A binder for this site on Immunity protein 51, from Isosphaeraceae, had to cover exposed aromatic side chains while accommodating the acidic residues scattered among them. The aromatic rings offered nonpolar surface, whereas the carboxylates on the same strands and loops would be costly to bury without polar partners.

The target sequence was: MGGEAYFVAPDACPRRSVSDHVQQLTATGYPCREEADEWGHWVVFDGLESTLNFTVEEGVAVFATFEMAVMNDPPELFDAVERAFAEAGWETGPVEEG

The starting binder was a nanobody with the sequence: QVQLQESGGGLVQAGGSLRLSCAGSGRTDRLLSMAWFRQAPGKEREFVSSINLVRNPTVYRDSVKGRFTIARDNAANAVYLQMNSLKPEDTAVYYCAASLFLEPETYWGQGTQVTVSS

Here is the predicted structure of the unmutated complex.
Amino acid sequence: MGGEAYFVAPDACPRRSVSDHVQQLTATGYPCREEADEWGHWVVFDGLESTLNFTVEEGVAVFATFEMAVMNDPPELFDAVERAFAEAGWETGPVEEG
Amino acid sequence: QVQLQESGGGLVQAGGSLRLSCAGSGRTDRLLSMAWFRQAPGKEREFVSSINLVRNPTVYRDSVKGRFTIARDNAANAVYLQMNSLKPEDTAVYYCAASLFLEPETYWGQGTQVTVSS
Repeated sequence: MGGEAYFVAPDACPRRSVSDHVQQLTATGYPCREEADEWGHWVVFDGLESTLNFTVEEGVAVFATFEMAVMNDPPELFDAVERAFAEAGWETGPVEEG
Repeated sequence: QVQLQESGGGLVQAGGSLRLSCAGSGRTDRLLSMAWFRQAPGKEREFVSSINLVRNPTVYRDSVKGRFTIARDNAANAVYLQMNSLKPEDTAVYYCAASLFLEPETYWGQGTQVTVSS
């Protein structure tokens, strides 16, 4: 199992902003914040090194990648992130499995 | 840690086409996404298009949708921007940008000039 995953919002999925996802993840016990730049939407977790990166189209989050900092962060974070996206109706897949 | 090199810029008449390429070198095994920006004289740099290299979702600025296409090269650590139906308003220096996994910061190329004459 790798420390990386992607998440995709199916077409029928409710439209959610990155802020909506941040609220959901924070409620699961992993406070985080959005660090938007000119084109990317990073979410960083307070006191941790793992990251989410969202693709946003017209204010709506449509795709995300997660990389777990496996050497530094609790492994339970990966499960919590997967669960949060599953609860949001997103599909999950591995970035690379070989 | 990643270096980006743009190419393919030049002078073209309105209605014409150009294809820009951006090649990455260095820590390219960590590339997450790549993008094109542009900056005209006296204006702020603006987003043009991006592609996430995991599953290739793309985003386009509204004013270029249907005219520009971003795609990755099968050789992996490169992207190109196919620009069709060019307008004088597309005249700018075009910059390649990239993000890496676990690094919330942007790496920039040096830029390539695109000039569209009427």

Residues were numbered sequentially along each chain, without an antibody numbering scheme. All structures and changes in binding were computed from predicted interfaces, and none was measured. Each candidate carried one substitution in the working design, the best binder up to that point, and replaced it only if predicted to be better.

The first candidate, V54→Y, altered a CDR2 valine that lay against target Y6, F63, T65 and V95. Binding was expected to decrease sharply relative to the starting design. No reliable bound arrangement emerged, suggesting that the space among these residues could not accept a phenol ring.

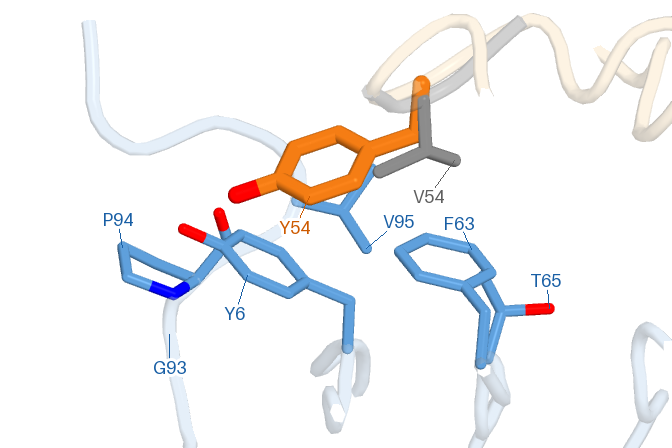
V54→Y laid onto the earlier pose, with the old side chain gray, the new one orange and target residues, including Y6, F63, T65 and V95, blue. In every panel, a dashed line is a polar contact in that particular model; the text goes by what most predictions agree on, which may be fewer bonds.

In CDR3, L102→V shortened a leucine that touched target S50, T51 and E67. With it applied, predicted binding was greatly reduced. The binder could not be placed with confidence, perhaps because valine, which branches next to the backbone, restricted the shape of the loop.

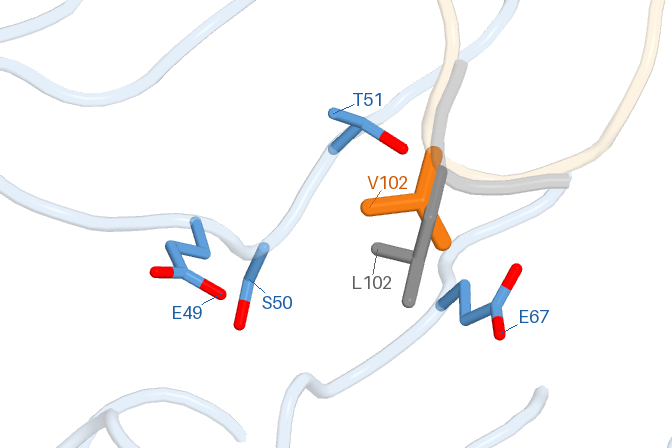
L102→V beside target E49, S50, T51 and E67.

S99→M lengthened a CDR3 residue whose only partner was target W39. It was expected to strengthen the complex and entered the working design. Methionine kept W39 and also reached target G40 and W42, extra coverage that may have helped in this particular sequence context.

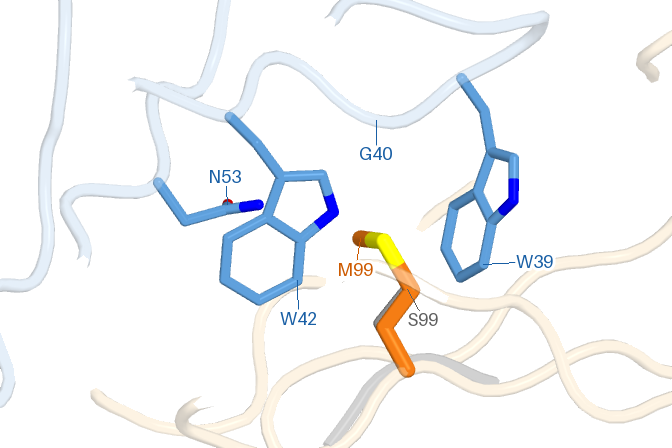
S99→M with target W39, G40, W42 and N53.

Binder S50, in CDR2, also rested on target W39. Introduced there, S50→F was a severe setback for predicted binding. The model found no convincing complex, plausibly because a phenyl ring crowded the space occupied by the tryptophan.

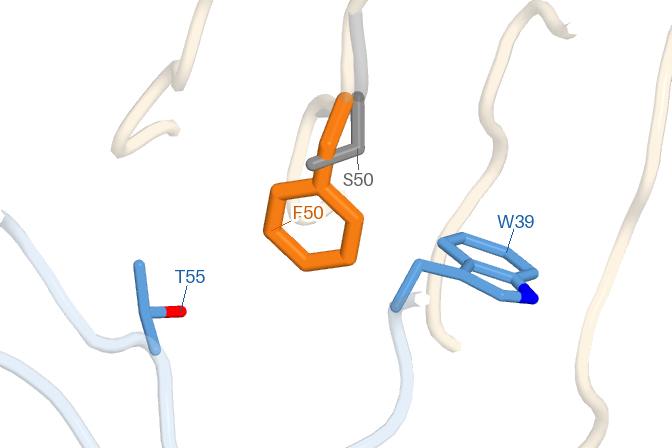
S50→F laid onto the earlier pose, with target W39 and T55.

S50→A instead removed just the hydroxyl from the same serine beside target W39. The modelled interaction lost much of its strength, and the pose was uncertain. Since both a larger and a smaller nonpolar residue fared badly, the position probably depended on serine's polarity as well as its size.

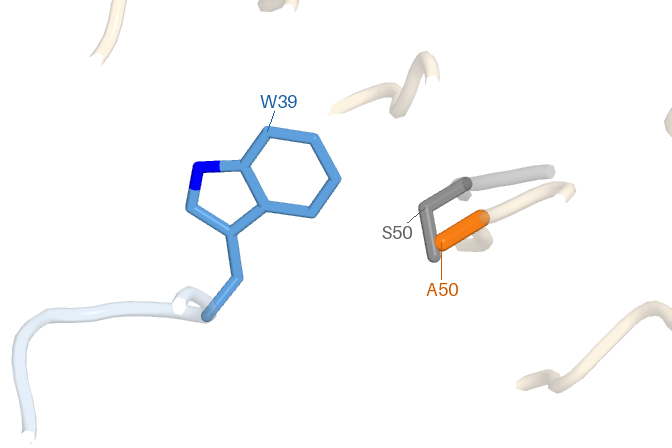
S50→A next to target W39.

P104→Q replaced a CDR3 proline lying against target W42. The predicted outcome for engagement of the target was a large loss. No dependable pose remained, and the flexible glutamine may have sacrificed both the ring's packing and its restraint on the backbone.

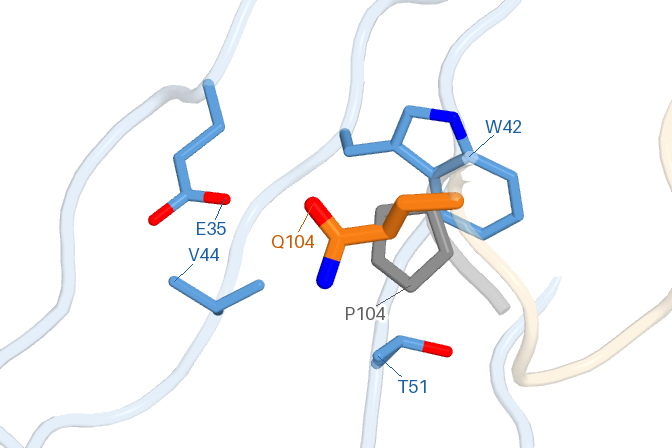
P104→Q with target E35, W42, V44 and T51.

F101→W enlarged a CDR3 aromatic residue that contacted only target E67. Binding was expected to increase relative to the working design, and the substitution was carried forward alongside M99. Tryptophan retained E67 and added target E4, T65 and V95, so its broader ring probably covered strand surface that phenylalanine had left open.

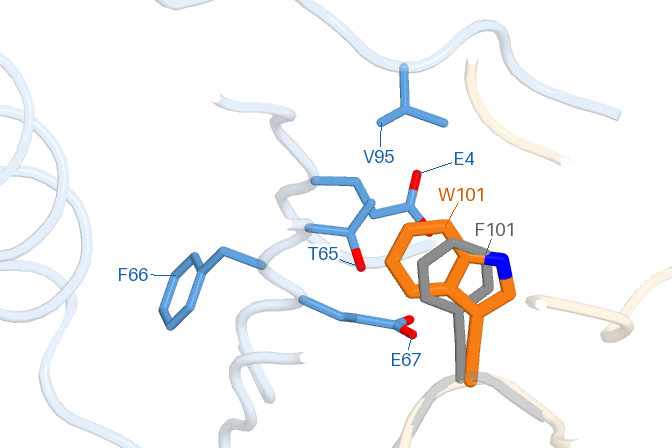
F101→W among target E4, T65, F66, E67 and V95.

E105→K reversed the charge of a CDR3 residue with no consistent target partner. With this substitution, predicted binding was roughly maintained, and the working design kept glutamate. Lysine only grazed target W42, apparently too peripheral to benefit from the site's acidity.

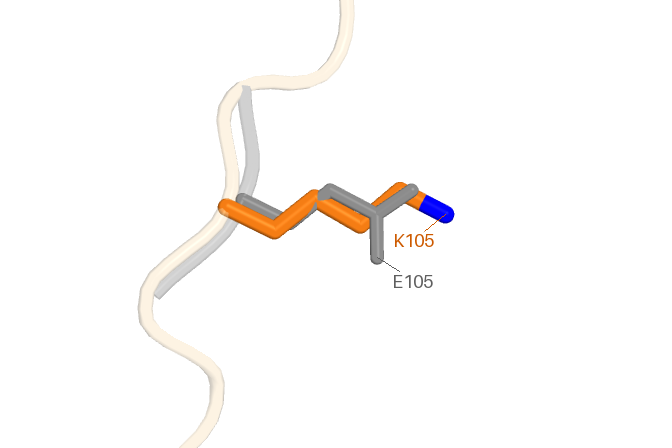
E105→K, with no target residue near enough to be drawn.

N52→P changed a CDR2 asparagine that leaned on target F63. It was expected to weaken the complex severely. The model settled on no clear binding mode, possibly because proline, with its constrained backbone and missing amide hydrogen, distorted the loop.

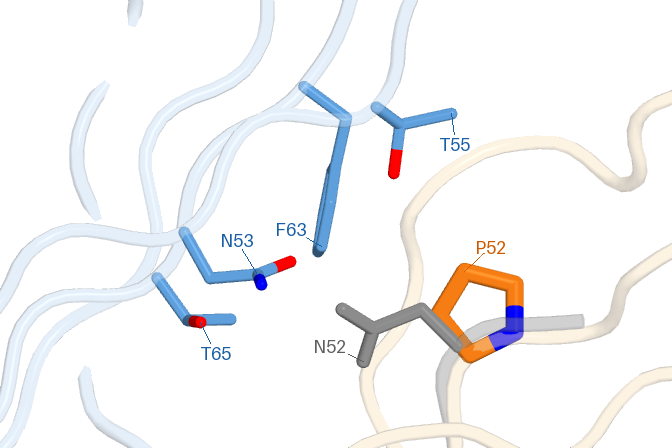
N52→P laid onto the earlier pose, with target N53, T55, F63 and T65.

In CDR1, R30→K exchanged an arginine that formed salt bridges with target E4 and E67 for another cation. This was a setback for predicted binding. Lysine held no persistent contact, which suggested that bridging the carboxylates required the broad guanidinium group in addition to a positive charge.

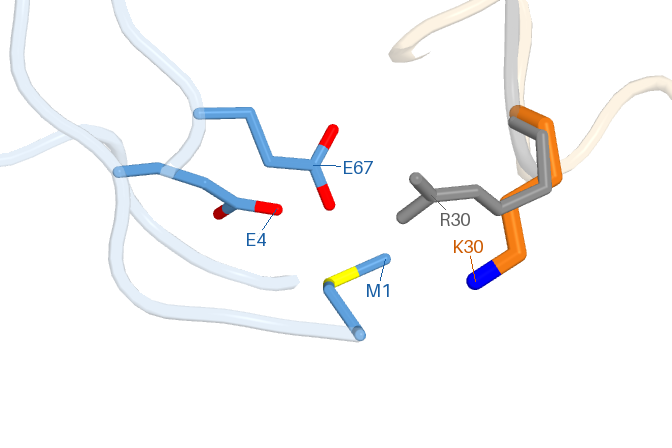
R30→K with target M1, E4 and E67.

V59→M extended a CDR2 residue that only brushed target T55, V56 and E57. The modelled interaction lost strength against the working design. Methionine settled against target H41, T55 and V56, binder P57 gained target T55, and binder D62 no longer lay near the like-charged target E58. However, binder A97 lost its contact with target W39, as did binder L102 with target T51, so the local gains may have come at the expense of CDR3 packing.

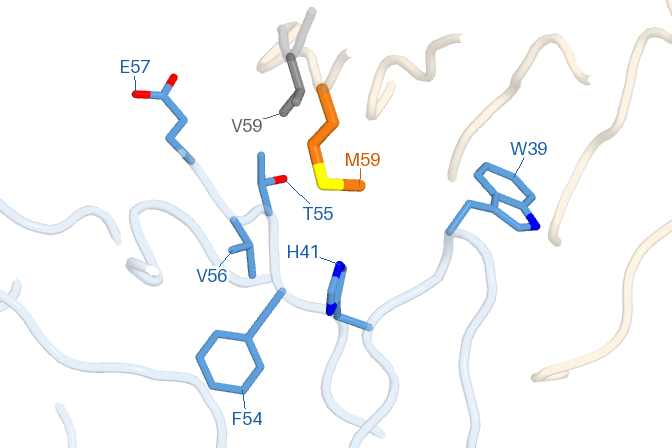
V59→M with target residues including H41, T55, V56 and E57.

A35→E placed a carboxylate at a CDR1 position where alanine touched target W39. The computed outcome was a heavy loss of engagement, with no trustworthy pose. A longer, charged side chain was probably difficult to bury beside the indole, particularly against an acidic loop.

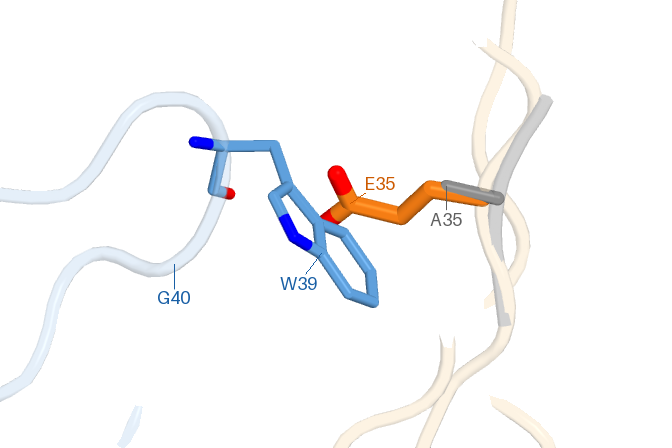
A35→E laid onto the earlier pose, with target W39 and G40.

P57→S replaced the CDR2 proline that met target F63. Binding was expected to fall far below that of the working design. The binder's placement became uncertain, consistent with a need for proline's rigidity, its nonpolar ring or both.

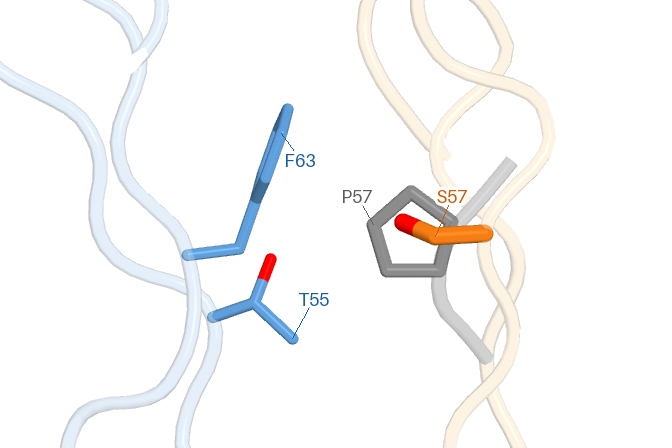
P57→S beside target T55 and F63.

P104→Y substituted an aromatic residue for the proline against target W42. With it applied, predicted binding was sharply reduced, and no well-defined complex appeared. As neither tyrosine nor glutamine could stand in, proline's compact shape and backbone geometry seemed the likely requirement.

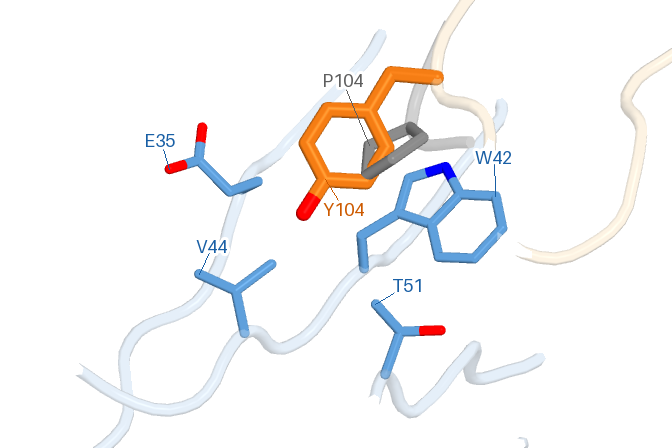
P104→Y with target E35, W42, V44 and T51.

R55→W changed a CDR2 arginine that lay along target Y6 and F63. The substitution was expected to weaken the complex. Tryptophan touched the same residues, so the contacts did not explain the decline, although losing a positive charge near an acidic target may have contributed.

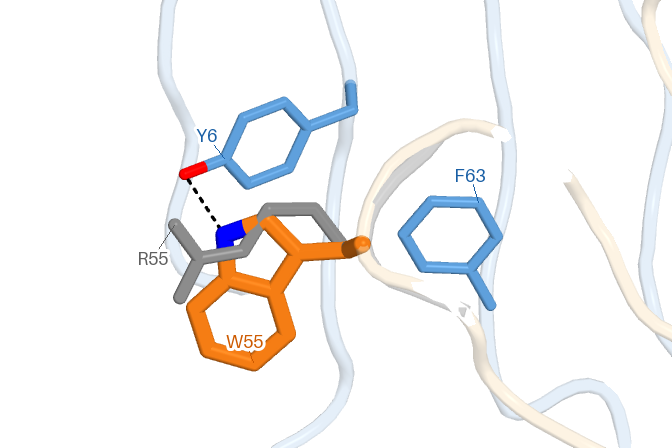
R55→W beside target Y6 and F63.

L32→A trimmed a CDR1 leucine nestled against target W42, N53 and T65. In this binder it was a major setback for predicted binding. No credible pose was obtained, presumably because a methyl group left the space over these strand residues unfilled.

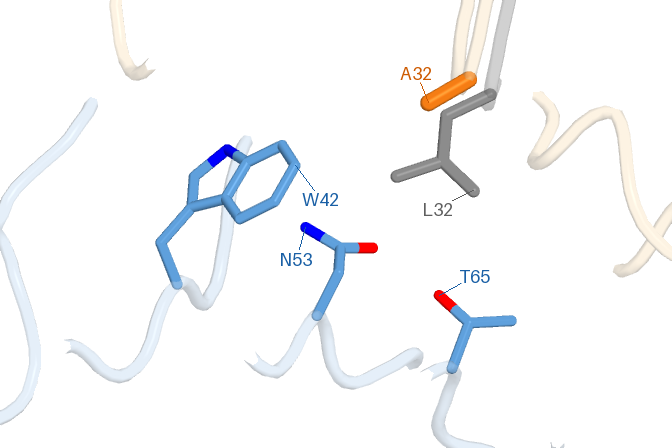
L32→A with target W42, N53 and T65.

M99→S restored the original serine where methionine spanned target W39, G40 and W42. The modelled interaction kept about the same strength, and M99 stayed in the working design. Serine again touched only W39, so methionine's earlier advantage was not reproduced with binder W101 present and may have depended on context.

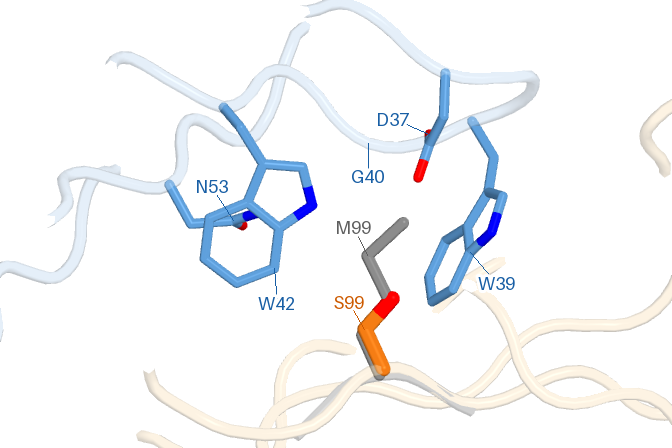
M99→S with target D37, W39, G40, W42 and N53.

M99→V put a short, branched residue in place of the same methionine against target W39, G40 and W42. The predicted outcome was essentially no change, and methionine was retained. Valine still reached W39 and W42. Elsewhere, binder R55 gained a hydrogen bond to target Y6, and binder V59 and K65 engaged target E57, while binder R30, L32 and F37 lost target E4, W42 and E38, respectively. These shifts may have offset one another.

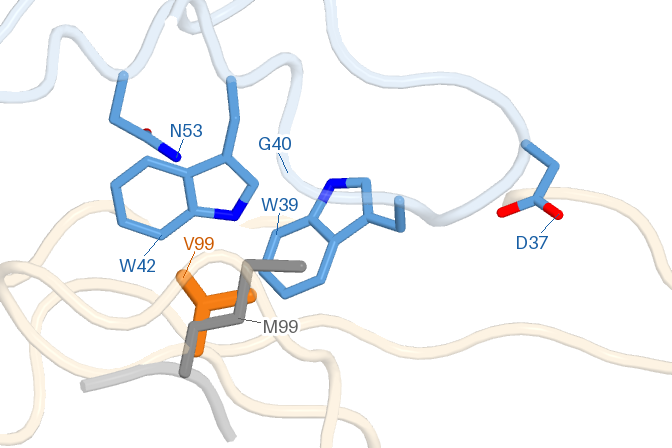
M99→V with target D37, W39, G40, W42 and N53.

L102→G removed the CDR3 side chain that contacted target S50, T51 and E67. Binding was expected to increase relative to the working design, and the substitution was adopted. Glycine only skimmed target W42, T51 and E67, so direct packing did not account for the gain. Taken with the poor result for valine, this suggested that backbone freedom mattered more here than nonpolar bulk.

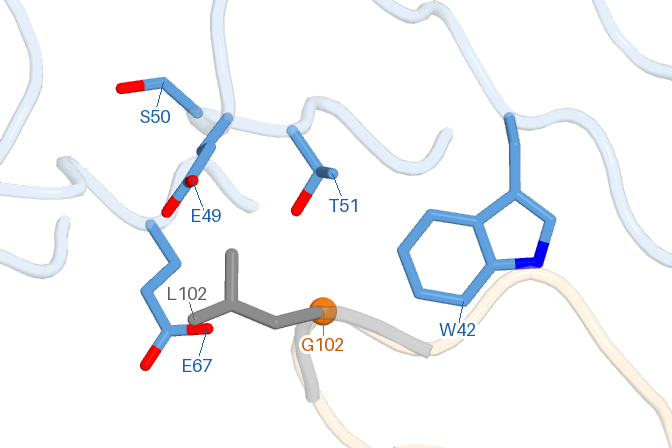
L102→G with target W42, E49, S50, T51 and E67.

The best design overall combined S99→M, F101→W and L102→G. It was predicted to bind far better than the starting nanobody, although its interface was modelled with only moderate confidence.

Its sequence was: QVQLQESGGGLVQAGGSLRLSCAGSGRTDRLLSMAWFRQAPGKEREFVSSINLVRNPTVYRDSVKGRFTIARDNAANAVYLQMNSLKPEDTAVYYCAAMLWGEPETYWGQGTQVTVSS

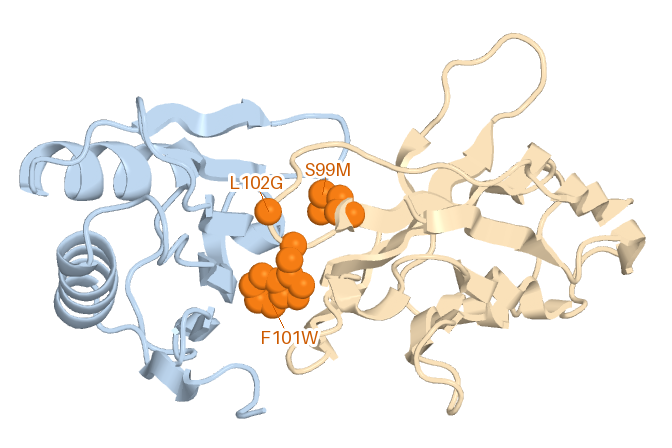
The whole final complex, with the target pale blue, the binder pale orange and the side chains that differ from the start as orange spheres.

The predictions favored a binder that fitted closely around the target's aromatic residues. Target W39 was surrounded by binder S33, A35, F37, F47, S50, A97, M99 and T106, with alanine preferred at 35 and serine at 50, while position 99 tolerated methionine, valine or serine once W101 was present. Target W42 was best served by binder leucine at 32 and proline at 104. The patch around target Y6 and F63 favored a CDR2 with asparagine at 52, compact valine at 54, arginine at 55 and proline at 57.

Near target E4 and E67, the predictions favored binder arginine at 30, a broad tryptophan at 101 and flexible glycine at 102. Framework R45 and K65 of the binder formed further salt bridges with target E38 and E58, though neither was varied. The changes to avoid, on this computed evidence, were bulk at binder positions 50 and 54, loss of the hydroxyl at 50, an acid at 35, truncation at 32, replacement of the arginines at 30 and 55, valine at 102, and adding proline at 52 or removing it from 57 or 104.